Edits to a minibinder against a C-glycoside deglycosidase beta subunit domain-containing protein

The starting design is a helical minibinder of 63 residues, set against a C-glycoside deglycosidase beta subunit domain-containing protein from Micrococcales. All structures and binding outcomes described here are computed, and none has been measured in an assay.

Target sequence: MSHAELVLRPDSVTAGGEMLDIMIRLPHYRSLPLSCLMDLEVTLDGVPADRDNLTFTIAGHSYKLADVADWHAREWFLQDPLIVHLPREGRSPGVVIDVEVAVTIRLPYVIIEPFGPLERRVVAHRPLTIGKAAA

Starting binder sequence: QKEFDEEVIENMKRQLVEKFEENGFDRDEKRIVFEIVLEKLEREDYSEEFLEEMEKFMREMLN

Backbone model:
């Protein structure tokens, strides 16, 4: 399984109402505190999403990337995808879009002086077919 | 540019070994850590000798 398939599965993008939902799986071999999510960048058809207003849901709880206050009480479990919510902008199920996601995570168990805790940036870039959101 | 300092690189190697042992990392996990360290050395403008020594160490540890 490629790194792109580990982060963005073929069924990761769905359209429902006025939104696209993009499922992003944790690019790591173990669950991490949500506070270890240092950055998330999403680009659709070459257009970067507004990072300051980026919203997502994990296990039924919603967050803004910019809101640090809600992150301390949650963990990102391997089985729970992070679902990014973006404007649909007229896109239809069955259409192929170019999706690029860059996830930056901190490794709190690998601290190397003088760098401090090491960070890993993982990029997944692939064409995905928009699915129809489940009823 | 950060000039080569043997004590600094040896300290980095020592720390890497400690973390590999503490976490029981396999070969693929060790490679991920080395790649992060090499990228960090390059981004922070460490001299070429740092990169060469760390690459040599990586090959030794992943062998």
């Amino acid at each position: 399984m490629s790194h792109a398939e580990l982060v963005l599965r073929p069924d990761s993008v769905t359209a429902g109402g006025e939104m696209l939902d993009i499922m992003i799986r944790l690019p790591h071999y173990r669950s991490l505190p949500l506070s270890c999510l240092m950055d998330l960048e999403v680009t659709l058809d070459g257009v970067p999403a507004d990072r300051d207003n980026l919203t997502f849901t994990i296990a039924g709880h919603s967050y803004k990337l910019a809101d640090v206050a809600d992150w301390h009480a949650r963990e990102w479990f391997l089985q729970d995808p992070l679902i990014v919510h973006l404007p649909r902008e007229g896109r239809s199920p069955g259409v192929v879009i170019d999706v690029e996601v860059a996830v930056t995570i901190r490794l709190p168990y690998v601290i190397i002086e003088p760098f401090g805790p090491l960070e890993r940036r993982v990029v997944a870039h692939r064409p995905l077919t928009i699915g129809k959101a489940a009823a | 540019q950060k000039e080569f300092d043997e004590e600094v690189i040896e300290n980095m190697k020592r720390q890497l070994v400690e973390k590999f042992e503490e976490n029981g990392f396999d070969r693929d996990e060790k490679r991920i850590v080395f790649e992060i360290v090499l990228e960090k050395l390059e981004r922070e403008d460490y001299s070429e000798e740092f990169l060469e020594e760390m690459e040599k160490f990586m090959r030794e540890m992943l062998n």

The binder rests its first two helices on a largely hydrophobic stretch of the target. From helix 1, Q15 and L16 lie against target I112, and Q15 also hydrogen-bonds to the backbone of target E113. Binder M12, K40, L41, E44 and Y46 gather around target F115. Binder F25 and V33 meet target V110, while along helix 2, E29 touches target Y29, I32 touches target R120, and I36 spans target L107, L118, E119 and R120. Every edit is to the binder, and each mutant is built on the best design so far, called the reference.

With K19T+F25I+E44Y in place, the binder is predicted to outperform the starting design. In helix 1, K19 only grazes target residues 109 to 112, whereas the shorter, branched threonine settles on V110. The loop residue at 25 moves from target V110 to Y109, and Y44 in helix 2 keeps the contact with target F115, now offering one aromatic ring to another. Nearby, binder N23 gains a backbone hydrogen bond to target R30, and binder E29 both packs against and hydrogen-bonds to target Y109. A closer fit around Y109 may explain the gain, though no single edit can be credited. All three are carried forward.

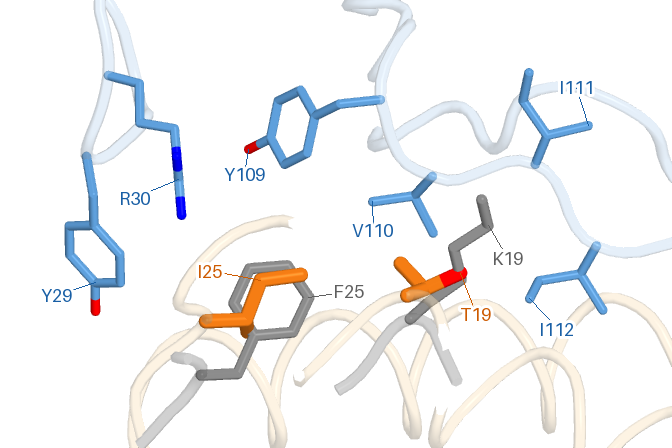
K19T and F25I near target Y29, R30, Y109 and V110, with old side chains in gray, new ones in orange and target residues in blue. Only one of the repeated predictions is pictured each time, with dashes for its possible hydrogen bonds; the discussion ignores those that don't recur across predictions.

The Q15M+G24S+V33L mutant is expected to bind less tightly than the reference. Methionine at 15 still lies on target I112 and E113, but it has no amide with which to hydrogen-bond to the E113 backbone. L33 stays on target V110, and loop position 24 remains at the fringe of target R30. Although binder M12 picks up target I112, N23 loses a hydrogen bond to the backbone of target Y109, and D28 leaves target Y29. The missing hydrogen bonds are a plausible cause, and the edits are dropped.

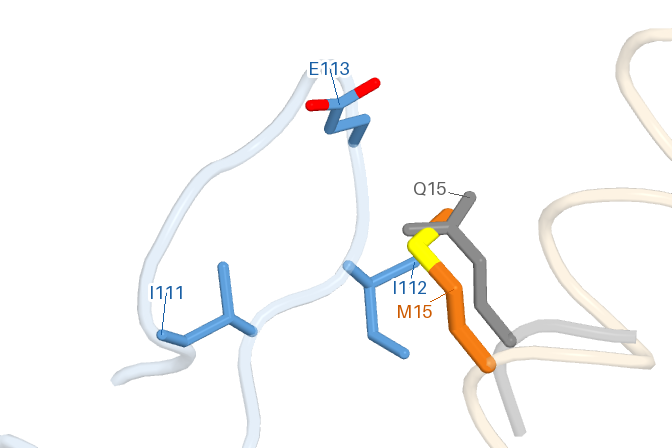
Q15M beside target I111, I112 and E113.

Modelled against the target, L16W+K40L+L41W shows a large loss in affinity. In the reference, L16 of helix 1 lies on target I112, and K40 and L41 of helix 2 lie on target F115. The mutant cannot be placed reliably on the target, so its contacts are unknown. Two tryptophans may be too bulky for the space between these helices and the target, but the effect of K40L cannot be separated from theirs. The reference stands.

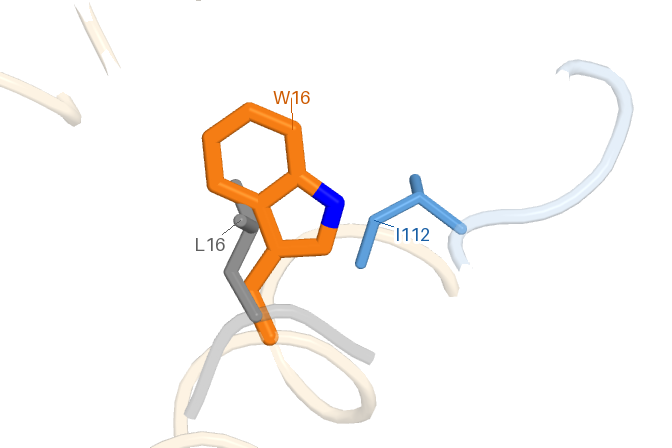
L16W near target I112, with the mutant laid onto the pose of the earlier design.

When D26G+L41S is introduced, predicted recognition of the target improves. Loop position 26 has no lasting target contact as either aspartate or glycine. Serine at 41 gives up most of the leucine's contact with target F115, yet binder M12 gains target I112 and Y44 gains target P114. The smaller side chain may let its neighbours settle closer, or glycine may ease the turn between the helices. The pair becomes part of the reference.

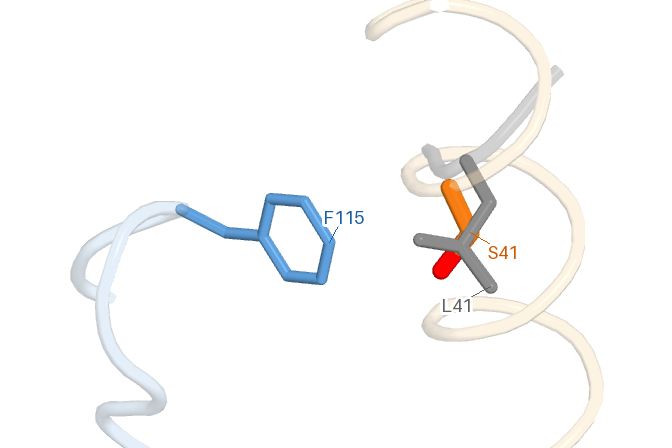
L41S beside target F115.

Engineered into this reference, E42R leaves predicted binding about where it was. The edit reverses a charge on helix 2, but neither side chain holds a contact with the target, which probably explains the indifference. It is not retained.

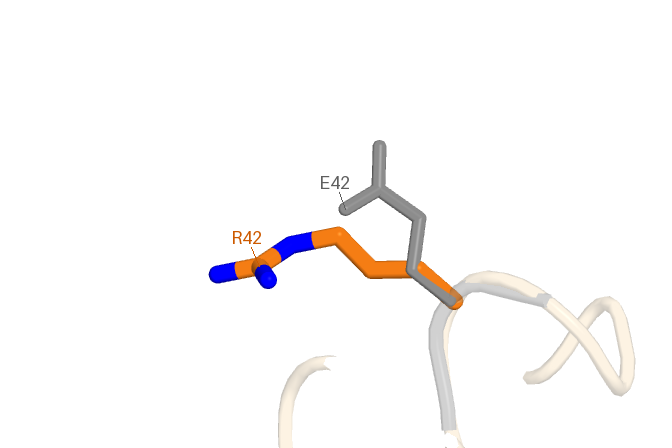
E42R, with no target residue near enough to be drawn.

With E29I in place, the binder falls far short of the reference in the prediction. Binder E29, early in helix 2, packs against target Y29 and Y109, forms a salt bridge with target R30 and hydrogen-bonds to Y109. Isoleucine keeps only the contact with Y29, and binder I25 also loses its hold on target Y109. Since this is a lone edit, the loss belongs to position 29. The carboxylate appears to secure this end of the interface through polar bonds that a hydrocarbon side chain cannot make, and the glutamate stays.

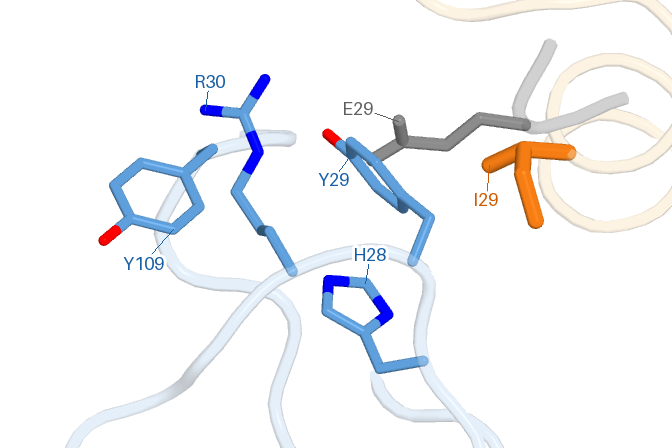
E29I among target H28, Y29, R30 and Y109.

The D28L+K40I mutant is predicted to bind far less tightly than the reference. Both edits replace a charged residue of helix 2 with a hydrophobic one, and neither adds a contact. D28 rests against target Y29, which L28 fails to engage, while I40 remains on target F115 as the lysine does. The backbone hydrogen bond from binder N23 to target R30 disappears, as does the contact of binder Y44 with target P114. Both ends of the interface thus seem to loosen, and the pair is discarded.

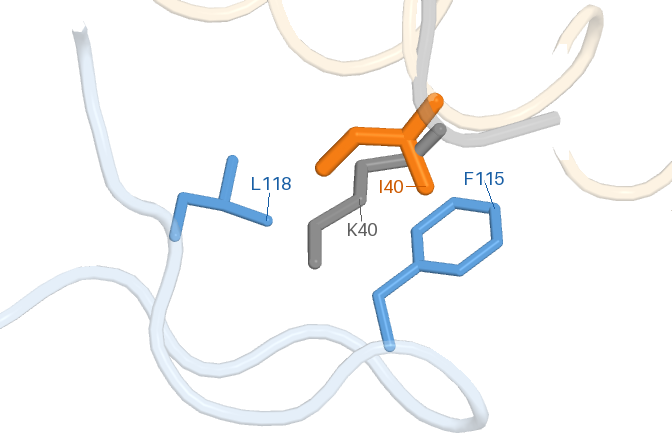
K40I near target F115 and L118.

For I32W+V33M+S41Y, the computed result is a large loss in affinity. All three edits enlarge side chains on helix 2. W32 trades target Y29 for H28 and L107 while keeping R120, M33 reaches target Y29 and L107 as well as V110, and Y41 packs on target F115. Binder T19 and V37 gain target I112, and F20 gains target V110. However, binder M12 loses both I112 and F115, and L16 loses I112. The added bulk probably displaces helix 1, and the new contacts do not appear to compensate. None of these edits is kept.

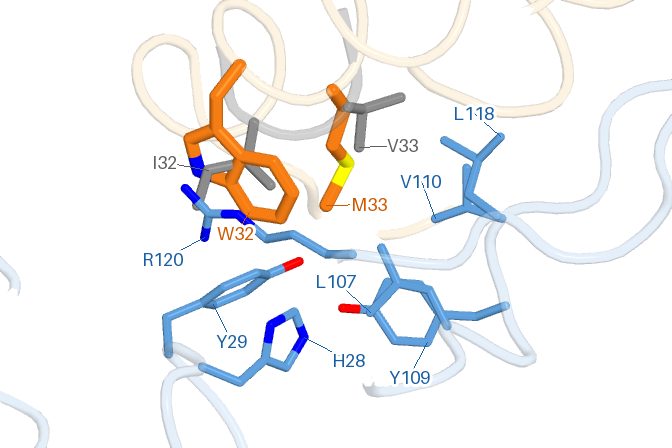
I32W and V33M among target H28, Y29, L107, V110 and R120.

When S41V is made alone, recognition of the target is expected to remain essentially unaltered. Like serine, valine only brushes target F115, and the accompanying loss of contact between binder M12 and target I112 has no clear cost. Position 41 seems to accept a small side chain, whether polar or not. Serine remains in the reference.

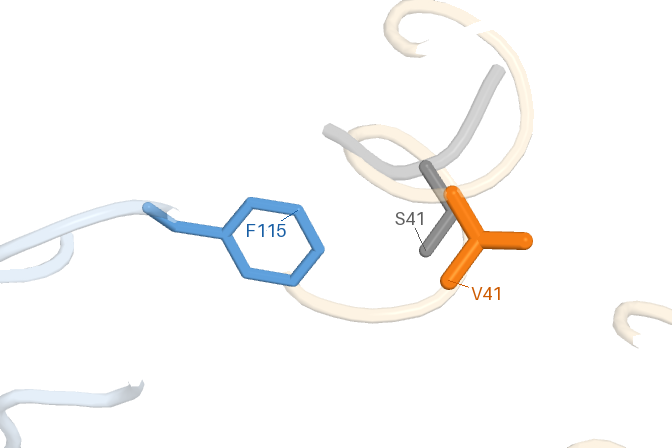
S41V beside target F115.

Introduced into the reference, I32V tightens predicted binding. Valine is one methylene group smaller than isoleucine and touches the same target residues, Y29 and R120, so the contacts do not explain the gain. One possibility is that the shorter branch lets helix 2 sit more comfortably against them. The edit is carried forward.

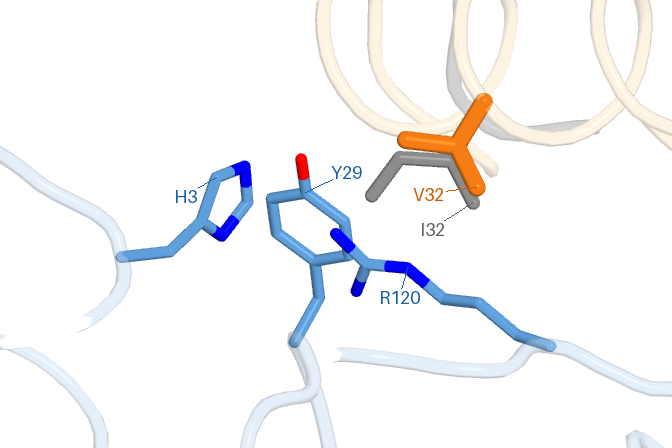
I32V near target H3, Y29 and R120.

With R31G+E55K in place, the modelled binder roughly matches the new reference. Position 31 in helix 2 and position 55 in helix 3 make no persistent contact with the target before or after the change. Glycine generally destabilizes a helix, but no penalty is evident for this pair. Neither edit is adopted.

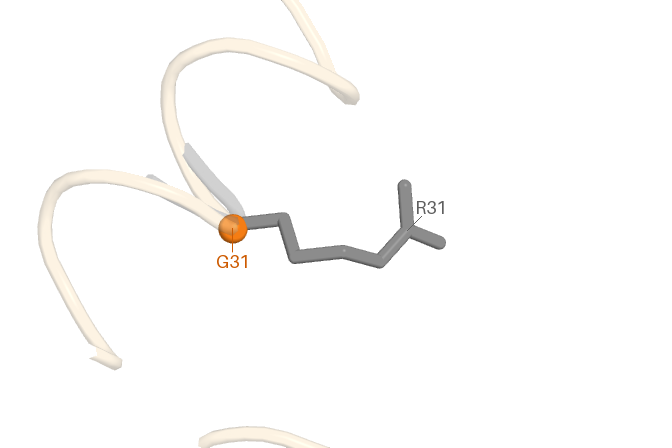
R31G, with no target residue within drawing range.

The I25M mutant is expected to bind the target far less tightly than the reference. Isoleucine in this loop packs against target Y109, whereas the longer, more flexible methionine leaves that ring and only skims V110. Binder N23 loses its hydrogen bonds to target R30 and Y109, and D28 loses target Y29. The compact, branched isoleucine apparently helps hold the neighbouring residues in register, so hydrophobicity alone is not enough here. I25 stays.

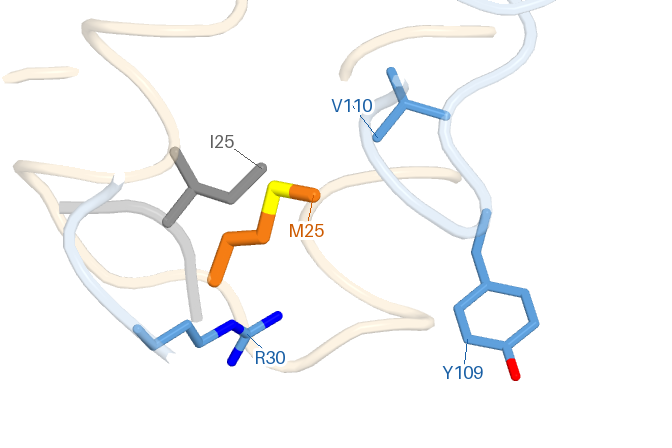
I25M near target R30, Y109 and V110.

Assessed against the target, R43E brings no appreciable change in predicted affinity. As at the adjacent position 42, a charge on helix 2 is reversed at a site where neither residue steadily touches the target. The reference is unchanged.

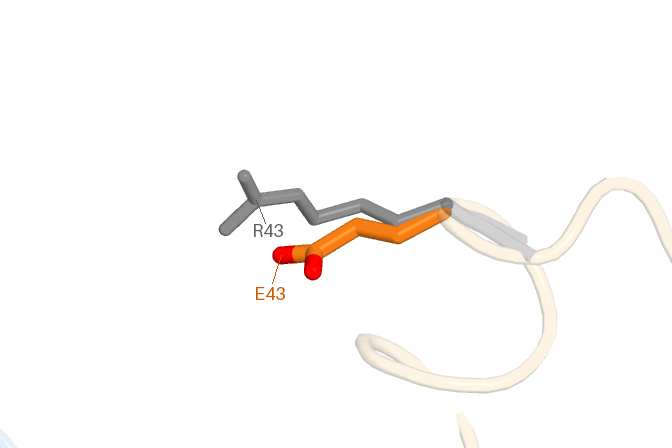
R43E, with no target residue close enough to show.

When K2I+R31G+F34L is introduced, predicted recognition deteriorates sharply, and no dependable bound arrangement emerges. K2 near the amino terminus and R31 and F34 in helix 2 all lack stable target contacts in the reference, so direct contacts offer no explanation. R31G is tolerated alongside E55K, which points to the other two edits or to the combination. Shrinking F34 in a helix that also acquires a glycine could weaken the binder's own fold. The edits are set aside.

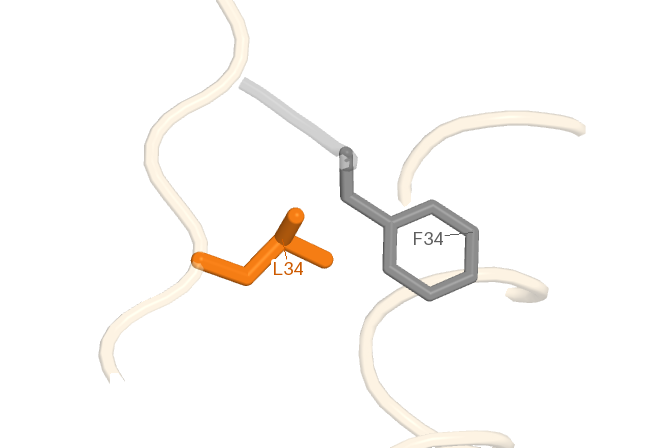
F34L, with the mutant laid onto the pose of the earlier design and no target residue near enough to be drawn.

Built into the reference, M12I+E18N+M61Q approximately preserves computed binding. Isoleucine at 12 in helix 1 keeps the methionine's contacts with target I112 and F115 and adds P114. Position 18 in helix 1 and position 61 in helix 3 remain clear of the target. The extra contact yields no net benefit in this combination, which is not carried forward.

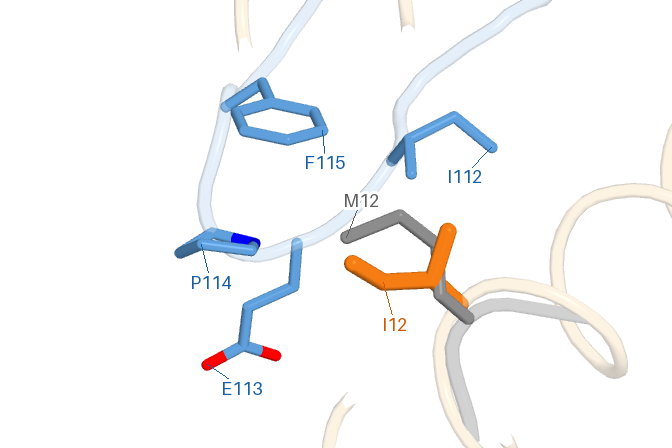
M12I beside target I112, E113, P114 and F115.

With D5S+M12I in place, the binder is predicted to underperform the reference. I12 again touches target I112, P114 and F115, and position 5, in the amino-terminal loop, has no steady contact in either form. This time binder Y44 loses target P114. Because M12I also occurs in the preceding, neutral mutant, the decline may come from D5S or from the different context, and its cause remains uncertain. The reference is retained.

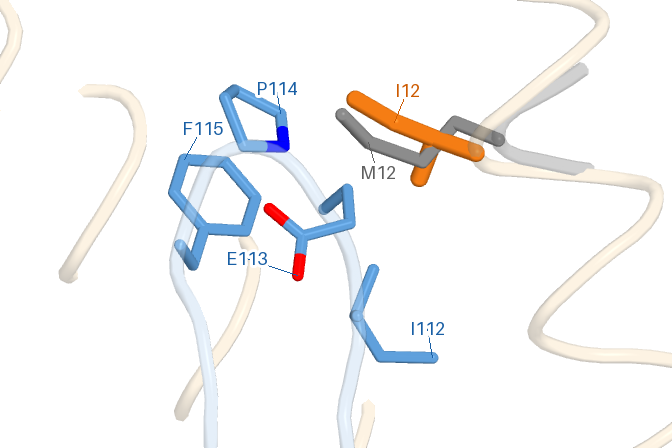
M12I, as modelled together with D5S, beside target I112, E113, P114 and F115.

The best design overall carries K19T+F25I+D26G+I32V+L41S+E44Y. It is predicted to bind far better than the starting design, and its interface is modelled with confidence.

Final binder sequence: QKEFDEEVIENMKRQLVETFEENGIGRDEKRVVFEIVLEKSERYDYSEEFLEEMEKFMREMLN

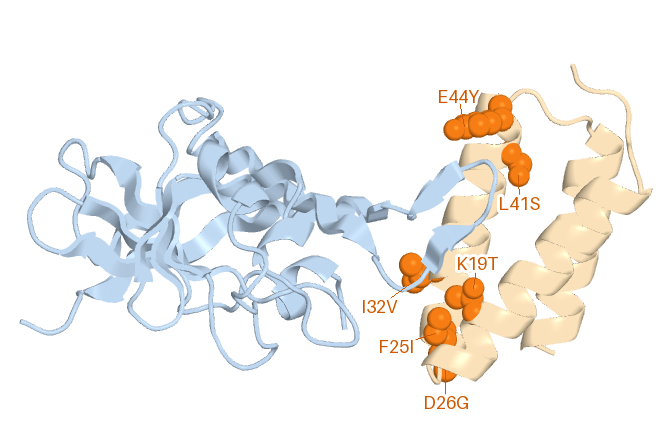
The final complex, with the target in pale blue, the binder in pale orange and the side chains that differ from the start as orange spheres.

The predictions favor a binder that combines a polar anchor with closely fitted hydrophobic packing. The clearest preferences lie around target Y29, R30 and Y109: glutamate at binder position 29 for its salt bridge and hydrogen bond, and isoleucine at 25 to support the loop, with N23 and D28 making the adjoining contacts. Valine is preferred to isoleucine at 32, against target Y29 and R120. In the best design, T19 and V33 cover target V110, I36 covers L118 and R120, and M12, L16 and Q15 cover I112, with the glutamine also hydrogen-bonding to the E113 backbone. Target F115 is enclosed by binder M12, K40, Y44 and Y46, and a small residue suffices at 41.

The predictions disfavor trading the polar interface residues for hydrophobic ones and crowding the contact face with large aromatics, although the evidence for positions 15, 16, 28, 33 and 40 comes only from combined edits. Charge reversals at 42 and 43 make little modelled difference, but other residues away from the target, such as F34, may support the fold and merit caution.